Interviewer: How does an antibody grip a strand surface where greasy side chains sit among polar and charged ones? That is the problem posed by this HPr family phosphocarrier protein from Bacillaceae.

The target sequence is: MKVIQSKSFTYKEPINLEKVYQLFNKVKSYQSNLFLCKNGLFTKGKTLVSLVSFFLTLRKGDSFVLILEGIDADQAVEVLADF

The starting Fv, numbered sequentially along each chain, is: VH: EVQLQESGPSLVKPSQTLSLTCSVTGDSISSGAWSWIRKFPGNKLEYMGYIKNGDKTEYHPSLKSRISITRDTSKNQHYLQLSSVTTEDTATYYCANGNLYYWGEGTLVTVSA VL: DIVLTQSPATLSVTPGDSVSLSCRASQSVNVILHWYQQKSHESPRLLIKYAQLLMSGIPSRFSGSGSGTDFTLSINSVETEDFGMYFCQQAQYSPVTFGGGTKLEIK

Backbone model:
Amino acid sequence: MKVIQSKSFTYKEPINLEKVYQLFNKVKSYQSNLFLCKNGLFTKGKTLVSLVSFFLTLRKGDSFVLILEGIDADQAVEVLADF
Amino acid sequence: EVQLQESGPSLVKPSQTLSLTCSVTGDSISSGAWSWIRKFPGNKLEYMGYIKNGDKTEYHPSLKSRISITRDTSKNQHYLQLSSVTTEDTATYYCANGNLYYWGEGTLVTVSA
Amino acid sequence: DIVLTQSPATLSVTPGDSVSLSCRASQSVNVILHWYQQKSHESPRLLIKYAQLLMSGIPSRFSGSGSGTDFTLSINSVETEDFGMYFCQQAQYSPVTFGGGTKLEIK
């Protein structure tokens, strides 16, 4: 469904704040909303603080999902290709 | 609050075109995607397709040769047309927003000679 | 197409019972799995999106879990207003598909 797009990830290394900042700024240019999900935690990625907070809950080997929801989700999901 | 309401004939003859209207209030249809779903007797739900900005559409592959979804942003309405109907197209038809979070009340369409 | 298999087909319970409804996908849909309630003569109502996110206005006795292929909707202490049909729906792959439903009925 082009109005909902997602990618799954495995957390391998401690968070790089520059990568989180780049993700925030790239996604912010789209109309779609970003959601971040792992087992037991679901976060709307509206602010940089919320993104950083989500990544700080992760431990090596955790699986997580980034979800883009909105009219341009199929375009916005390309931001996740290099993440 | 987004509200959706289906309207159209409740009885259609085989080989004719089923035509339904969805009227949307509480949001502009120009800024979103808008979907049609049907529920067959026996509770089977089938996603039919959507229309979004720029009049871009995506249809269920099994319906692609018979279905057309269009819109009129000035009336805040979108439309379903399903050609060459048979009795197997008898269902309750729902309109919804693109991610299927808000549904209309549904309208039963019977295809019978 | 992704097939969603819901079980059981019918679940008969007494108000106050706690229940779990299963939805199994033919291949992984990650967490892009939604739960709907549909009562007689009503349209479907979204309860839970993305497997676990409870929608606003939905009672906290509803919860969802799972990822990949196995998903569960749980109702803690069923109330009389909860009887009706429950559908799962995936949106990870086109076309969007629905499960066959579980009927929750009074025993």

Designer: It has to cover the nonpolar patches while giving buried polar groups a partner. Every structure and outcome here is computed, and none has been checked by experiment. At the start, VL spans the target's strands, with VL Y50 against I4, F42 and I67. Target E69 takes hydrogen bonds from VL Y50 and VH Y101, plus a salt bridge from VL K49. VH CDR-H2 meets target I71, and both chains surround target M1.

Interviewer: What happens to a mutant with VH Y50K and G98P, plus VL Y93K and S94Q?

Designer: Predicted binding is sharply reduced. In the parent, VH Y50 grazes target K2, VH G98 and VL Y93 graze M1, and VL S94 hydrogen-bonds to the M1 backbone. The mutant has no reliable pose. Proline may distort CDR-H3, or the lysines may be unwelcome near the target's positive amino terminus, but the swaps cannot be separated.

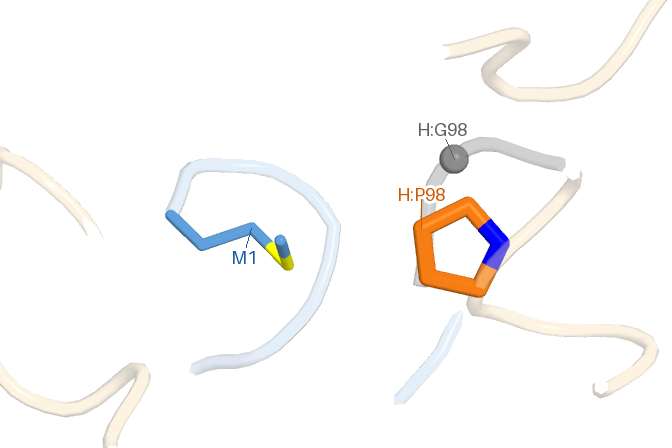
VH G98P overlaid on the parent's pose near target M1, with the old side chain gray, the new one orange and the target blue. Throughout, dashed lines are the polar contacts of just the one model drawn; a bond that most other predictions lack is treated as absent in the text.

Interviewer: How about VH S31D with VL Y50A?

Designer: That is a large predicted loss, with no dependable placement. VH S31 in CDR-H1 only brushes target I71, whereas VL Y50 in CDR-L2 is central. Alanine offers neither a ring for I4, F42 and I67 nor a hydroxyl for E69, making it the likelier cause, though the aspartate may contribute.

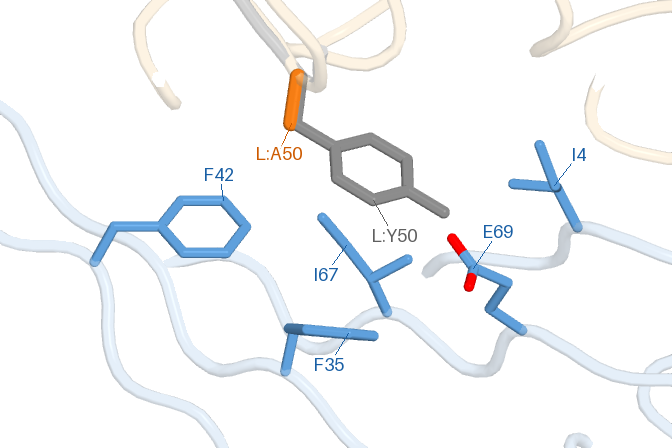
VL Y50A overlaid on the parent's pose, with target I4, F35, F42, I67 and E69.

Interviewer: And VH S30T alone?

Designer: Predicted binding is essentially unchanged. Neither serine nor threonine at this CDR-H1 position keeps a contact with the target, so the added methyl has nothing to work with.

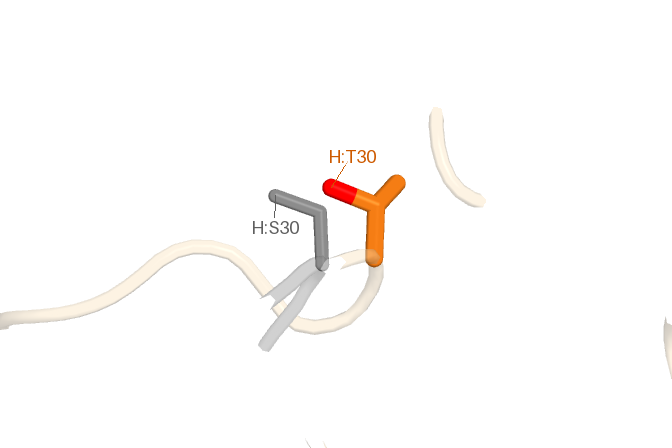
VH S30T, with no target residue close enough to show.

Interviewer: Take VH S31R and N53E together with VL N30Q and Y50N.

Designer: Predicted affinity decreases steeply, and the complex cannot be placed with confidence. In the parent, VH N53 rests against target I71, VH S31 brushes it, and VL N30 hydrogen-bonds to S8. The mutant puts charges beside that isoleucine and replaces the central tyrosine with a short amide, which probably cannot cover the same nonpolar patch. Any of these could matter.

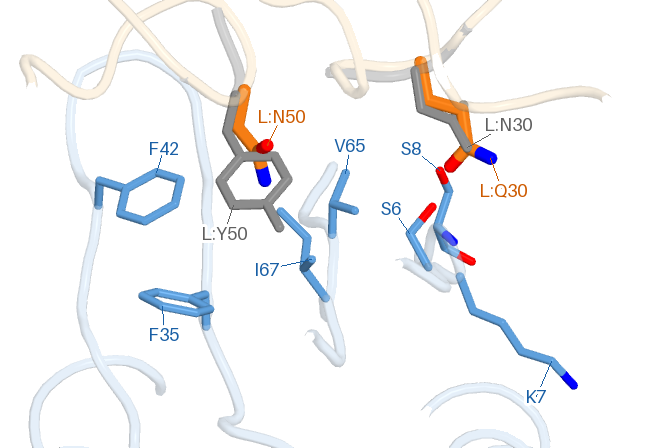
VL Y50N and N30Q overlaid on the parent's pose, with target residues including S8, F42, V65 and I67.

Interviewer: What do VH Y50H and VL L53N do?

Designer: They are expected to hurt badly. The histidine gives up the tyrosine's faint contact with target K2, while the asparagine in CDR-L2 still lies against F42, as leucine does. Elsewhere, the VL K49 salt bridge to E69 disappears, along with the packing of VH K52 against I71 and VH N99 against I4. This suggests a wider shift that the local contacts do not explain.

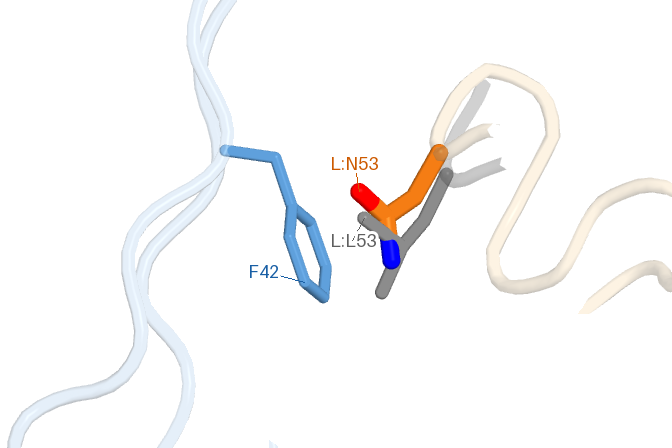
VL L53N beside target F42.

Interviewer: Where does VH Y101F with VL V31M land?

Designer: It is predicted to diminish binding greatly. Phenylalanine in CDR-H3 lacks the hydroxyl that bonds to target E69, and its ring now only skims I4 and E69. Methionine in CDR-L1 keeps valine's contact with V65 but loses C37, and the VL S94 bond to M1 goes too. Depriving a carboxylate of a donor is plausibly costly, but neither swap is tested alone.

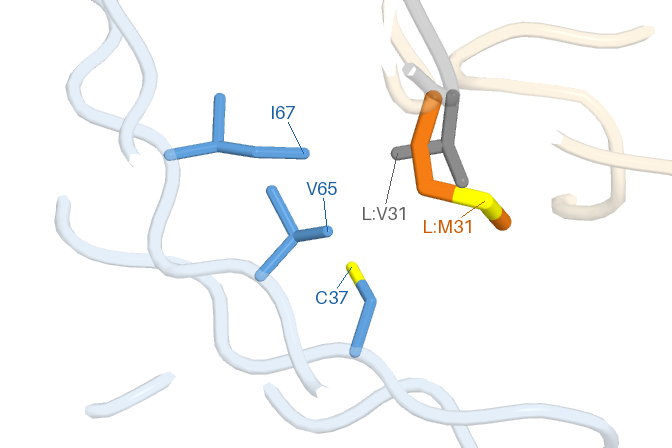
VL V31M with target C37, V65 and I67.

Interviewer: Consider VH G98N and L100A, with VL Y50G and S94E.

Designer: Predicted binding is heavily reduced, and no trustworthy pose emerges. VH G98, VH L100 and VL S94 all border target M1 in the parent, so that pocket is extensively altered. Glycine also removes the whole VL Y50 side chain. Each mutant lacking that tyrosine fares very poorly, which points to its importance, although each carries other swaps.

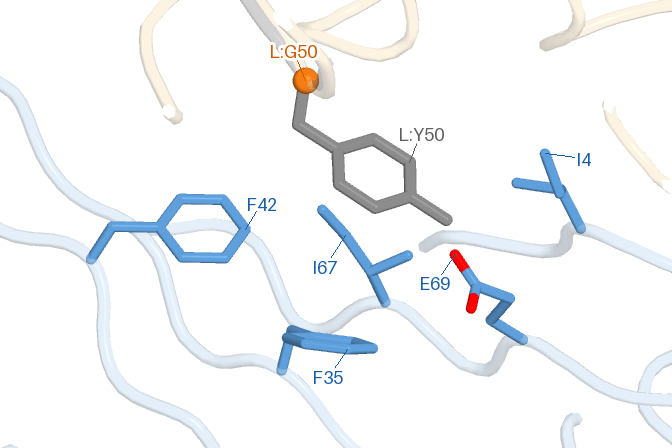
VL Y50G overlaid on the parent's pose, with target I4, F35, F42, I67 and E69.

Interviewer: What about VH G98Y and N99A, with VL I32L and L53F?

Designer: The result is a severe predicted loss, with the binding position uncertain. The parent uses VH N99 against target I4, VL I32 against S6 and I67, and VL L53 against F42. Alanine shortens the first, while leucine and phenylalanine reshape the others. A tyrosine replacing VH G98 might also crowd M1 and V3. Poor fit is a reasonable guess, with no single culprit.

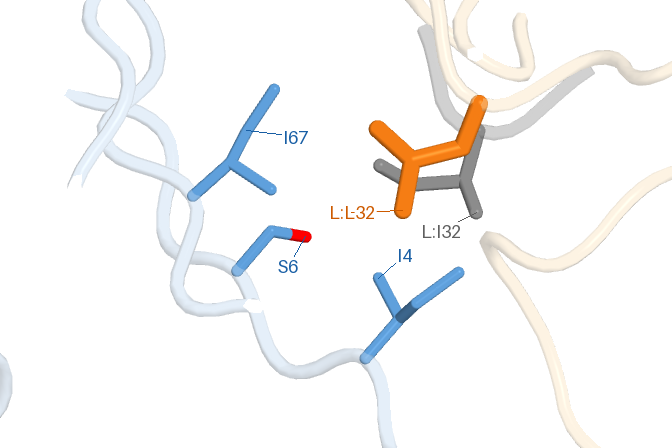
VL I32L with target I4, S6 and I67.

Interviewer: How does VH S31V with VH L100G fare?

Designer: It is expected to hurt, though less drastically. Valine loses serine's light touch on target I71, and glycine loses leucine's contact with M1. VL N30 picks up V65, but VH N99 leaves I4 and VH Y101 lets go of E69. Glycine may loosen CDR-H3 and so unsettle its neighbours.

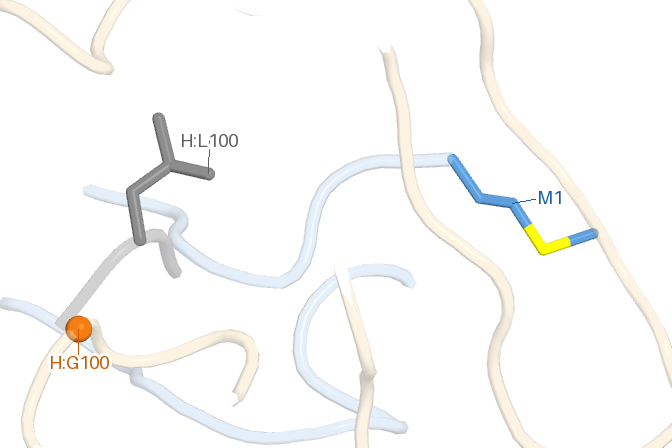
VH L100G near target M1.

Interviewer: Suppose the swaps are VL L53D and V96W.

Designer: Predicted affinity decreases markedly, and the model finds no convincing arrangement. In the parent, the leucine meets target F42 and the CDR-L3 valine meets M1. A carboxylate is a poor partner for an aromatic face, and tryptophan may be too large for the space beside M1. Either could be responsible.

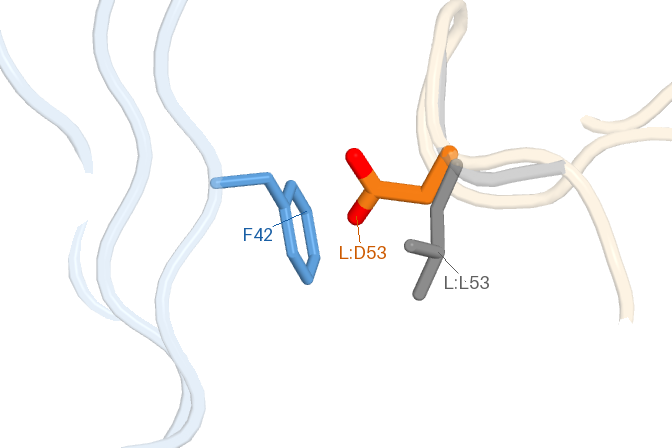
VL L53D overlaid on the parent's pose beside target F42.

Interviewer: What comes of VH I29F with VH N99Q?

Designer: This is a predicted gain, and the mutant becomes the parent. Asparagine at VH 99 reaches target I4, whereas glutamine, one methylene longer, also reaches V3 and E69. The mutant comes out ahead despite losing the M1 contacts of VH L100 and VL S94. The longer reach is an appealing explanation, but VH 29, which has no lasting target contact as either residue, could act through the shape of CDR-H1.

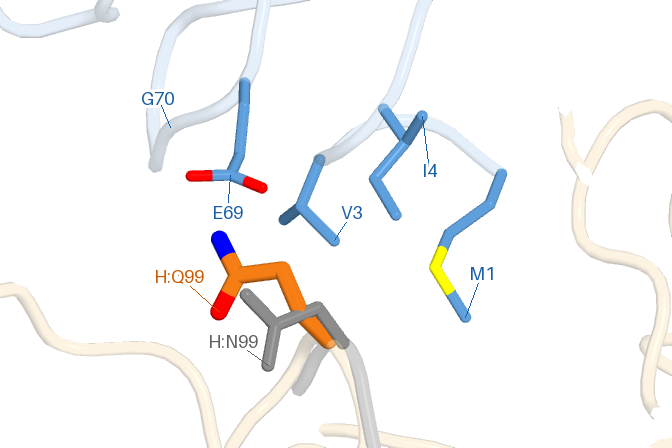
VH N99Q with target M1, V3, I4, E69 and G70.

Interviewer: On that parent, what does VL N30L do?

Designer: It is predicted to boost binding, so it is carried forward. The asparagine hydrogen-bonds to target S8 and touches V65. Leucine gives up the bond and nestles against both. Meanwhile VH Y50 settles against K2, and VH L100 regains M1. This swap stands alone, so the credit is its own. Presumably nonpolar cover beside V65 is worth more than a hydrogen bond that water can replace.

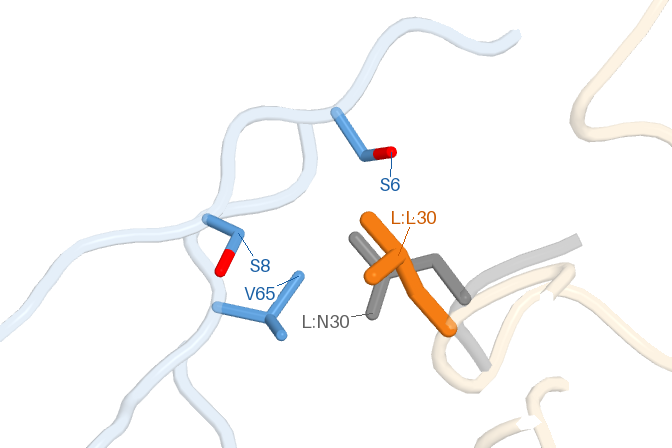
VL N30L with target S6, S8 and V65.

Interviewer: And VH S31L with VH L100I?

Designer: Predicted affinity stays about level, so the parent stands. Leucine at VH 31 skims target I71 just as serine does, and isoleucine at VH 100 preserves the contact with M1. Similar greasy side chains appear to serve equally there.

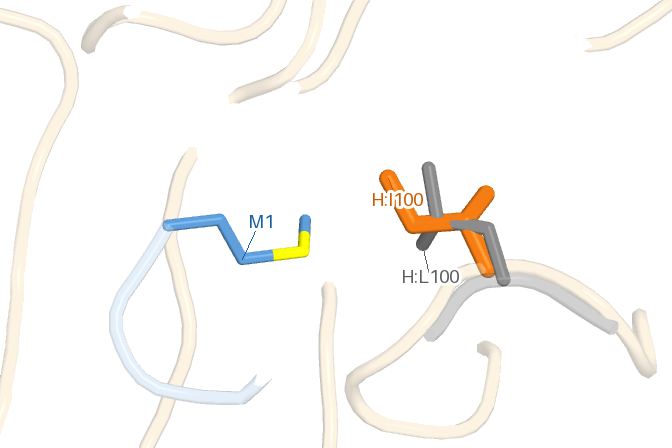
VH L100I beside target M1.

Interviewer: What about VH S31G by itself?

Designer: Predicted binding shows no real change, and the swap is not kept. Glycine, like serine, only grazes target I71, so the serine side chain seems to contribute little.

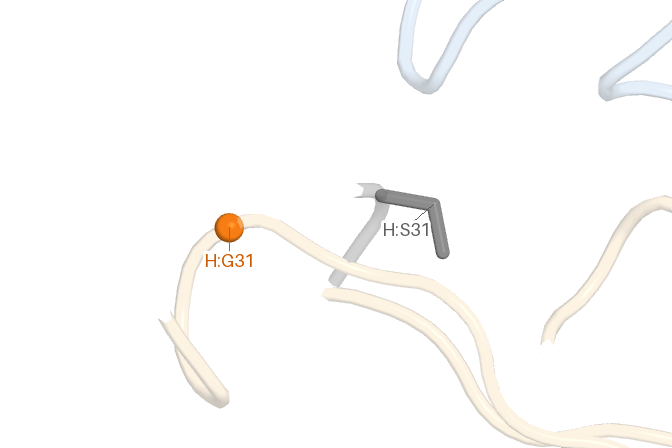
VH S31G, with the parent overlaid on the mutant's pose and no target residue close enough to show.

Interviewer: Now combine VH S31G, G32Q and Y50Q with VL L53Q.

Designer: Predicted binding is improved, and all these swaps are kept. VH Q50 in CDR-H2 trades the tyrosine's contact with target K2 for contact with M1 and a hydrogen bond to its backbone. VL Q53 stays against F42, so leucine is not required there. VH 31 and 32 still only brush I71, with the glycine also grazing target Q31.

Around them, VH K52 gains M1, VL I32 gains I4, and VL Q52 bonds to the L41 backbone, while VH L100, VL A91 and VL V96 release M1. Glutamine's reach and amide may suit the target's exposed terminus. Since S31G alone is neutral, the other swaps probably matter more, but their shares are unknown.

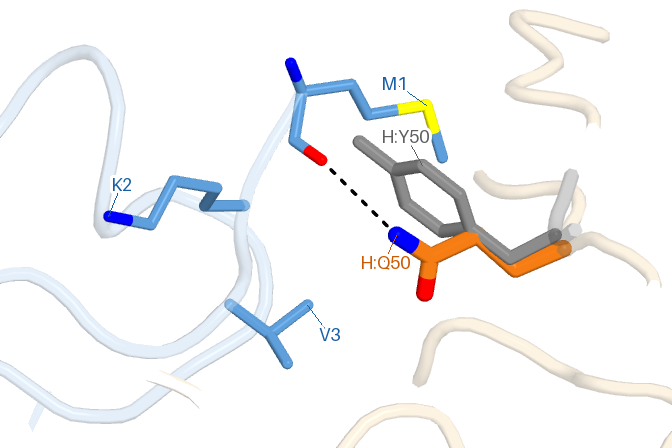
VH Y50Q with target M1, K2 and V3.

Interviewer: Which design is best overall?

Designer: That mutant, carrying VH I29F, S31G, G32Q, Y50Q and N99Q with VL N30L and L53Q. It shows a large predicted gain over the start and a confidently modelled interface.

Its sequence is: VH: EVQLQESGPSLVKPSQTLSLTCSVTGDSFSGQAWSWIRKFPGNKLEYMGQIKNGDKTEYHPSLKSRISITRDTSKNQHYLQLSSVTTEDTATYYCANGQLYYWGEGTLVTVSA VL: DIVLTQSPATLSVTPGDSVSLSCRASQSVLVILHWYQQKSHESPRLLIKYAQQLMSGIPSRFSGSGSGTDFTLSINSVETEDFGMYFCQQAQYSPVTFGGGTKLEIK

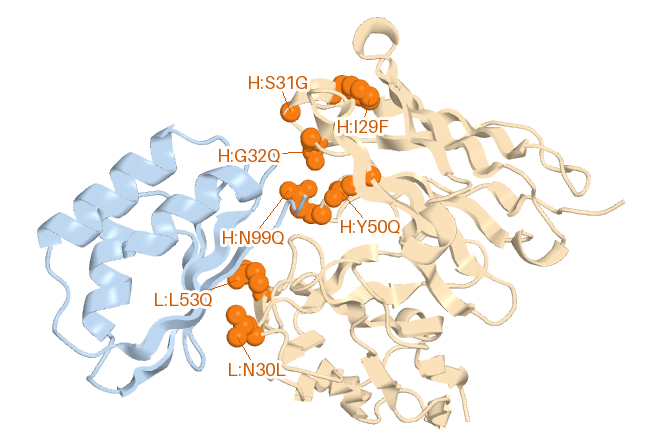
The whole final complex, with the target pale blue, the binder pale orange and side chains that differ from the start as orange spheres.

Interviewer: So what does this target want from a binder?

Designer: The predictions favor an aromatic ring with a hydroxyl at VL 50, covering target I4, F35, F42 and I67 while bonding to E69. They favor keeping E69's other partners, VH Y101 and VL K49. Aliphatic side chains at VL 30, 31 and 32 suit the stretch around V65, C37 and I67. Glutamines fit at VH 99 by V3 and I4, at VH 50 by M1, and at VL 53 by F42, though each arrives with other swaps. VH K52 and N53 hold I71, and VL Q92 bonds to S6, while VH 30 and 31 offer little.

With the caution that these come from combined swaps, the predictions argue against shrinking VL Y50, removing the VH Y101 hydroxyl, placing a charge against F42, replacing VH G98 or VL V96 with something bulkier, and stripping VH L100 down to glycine.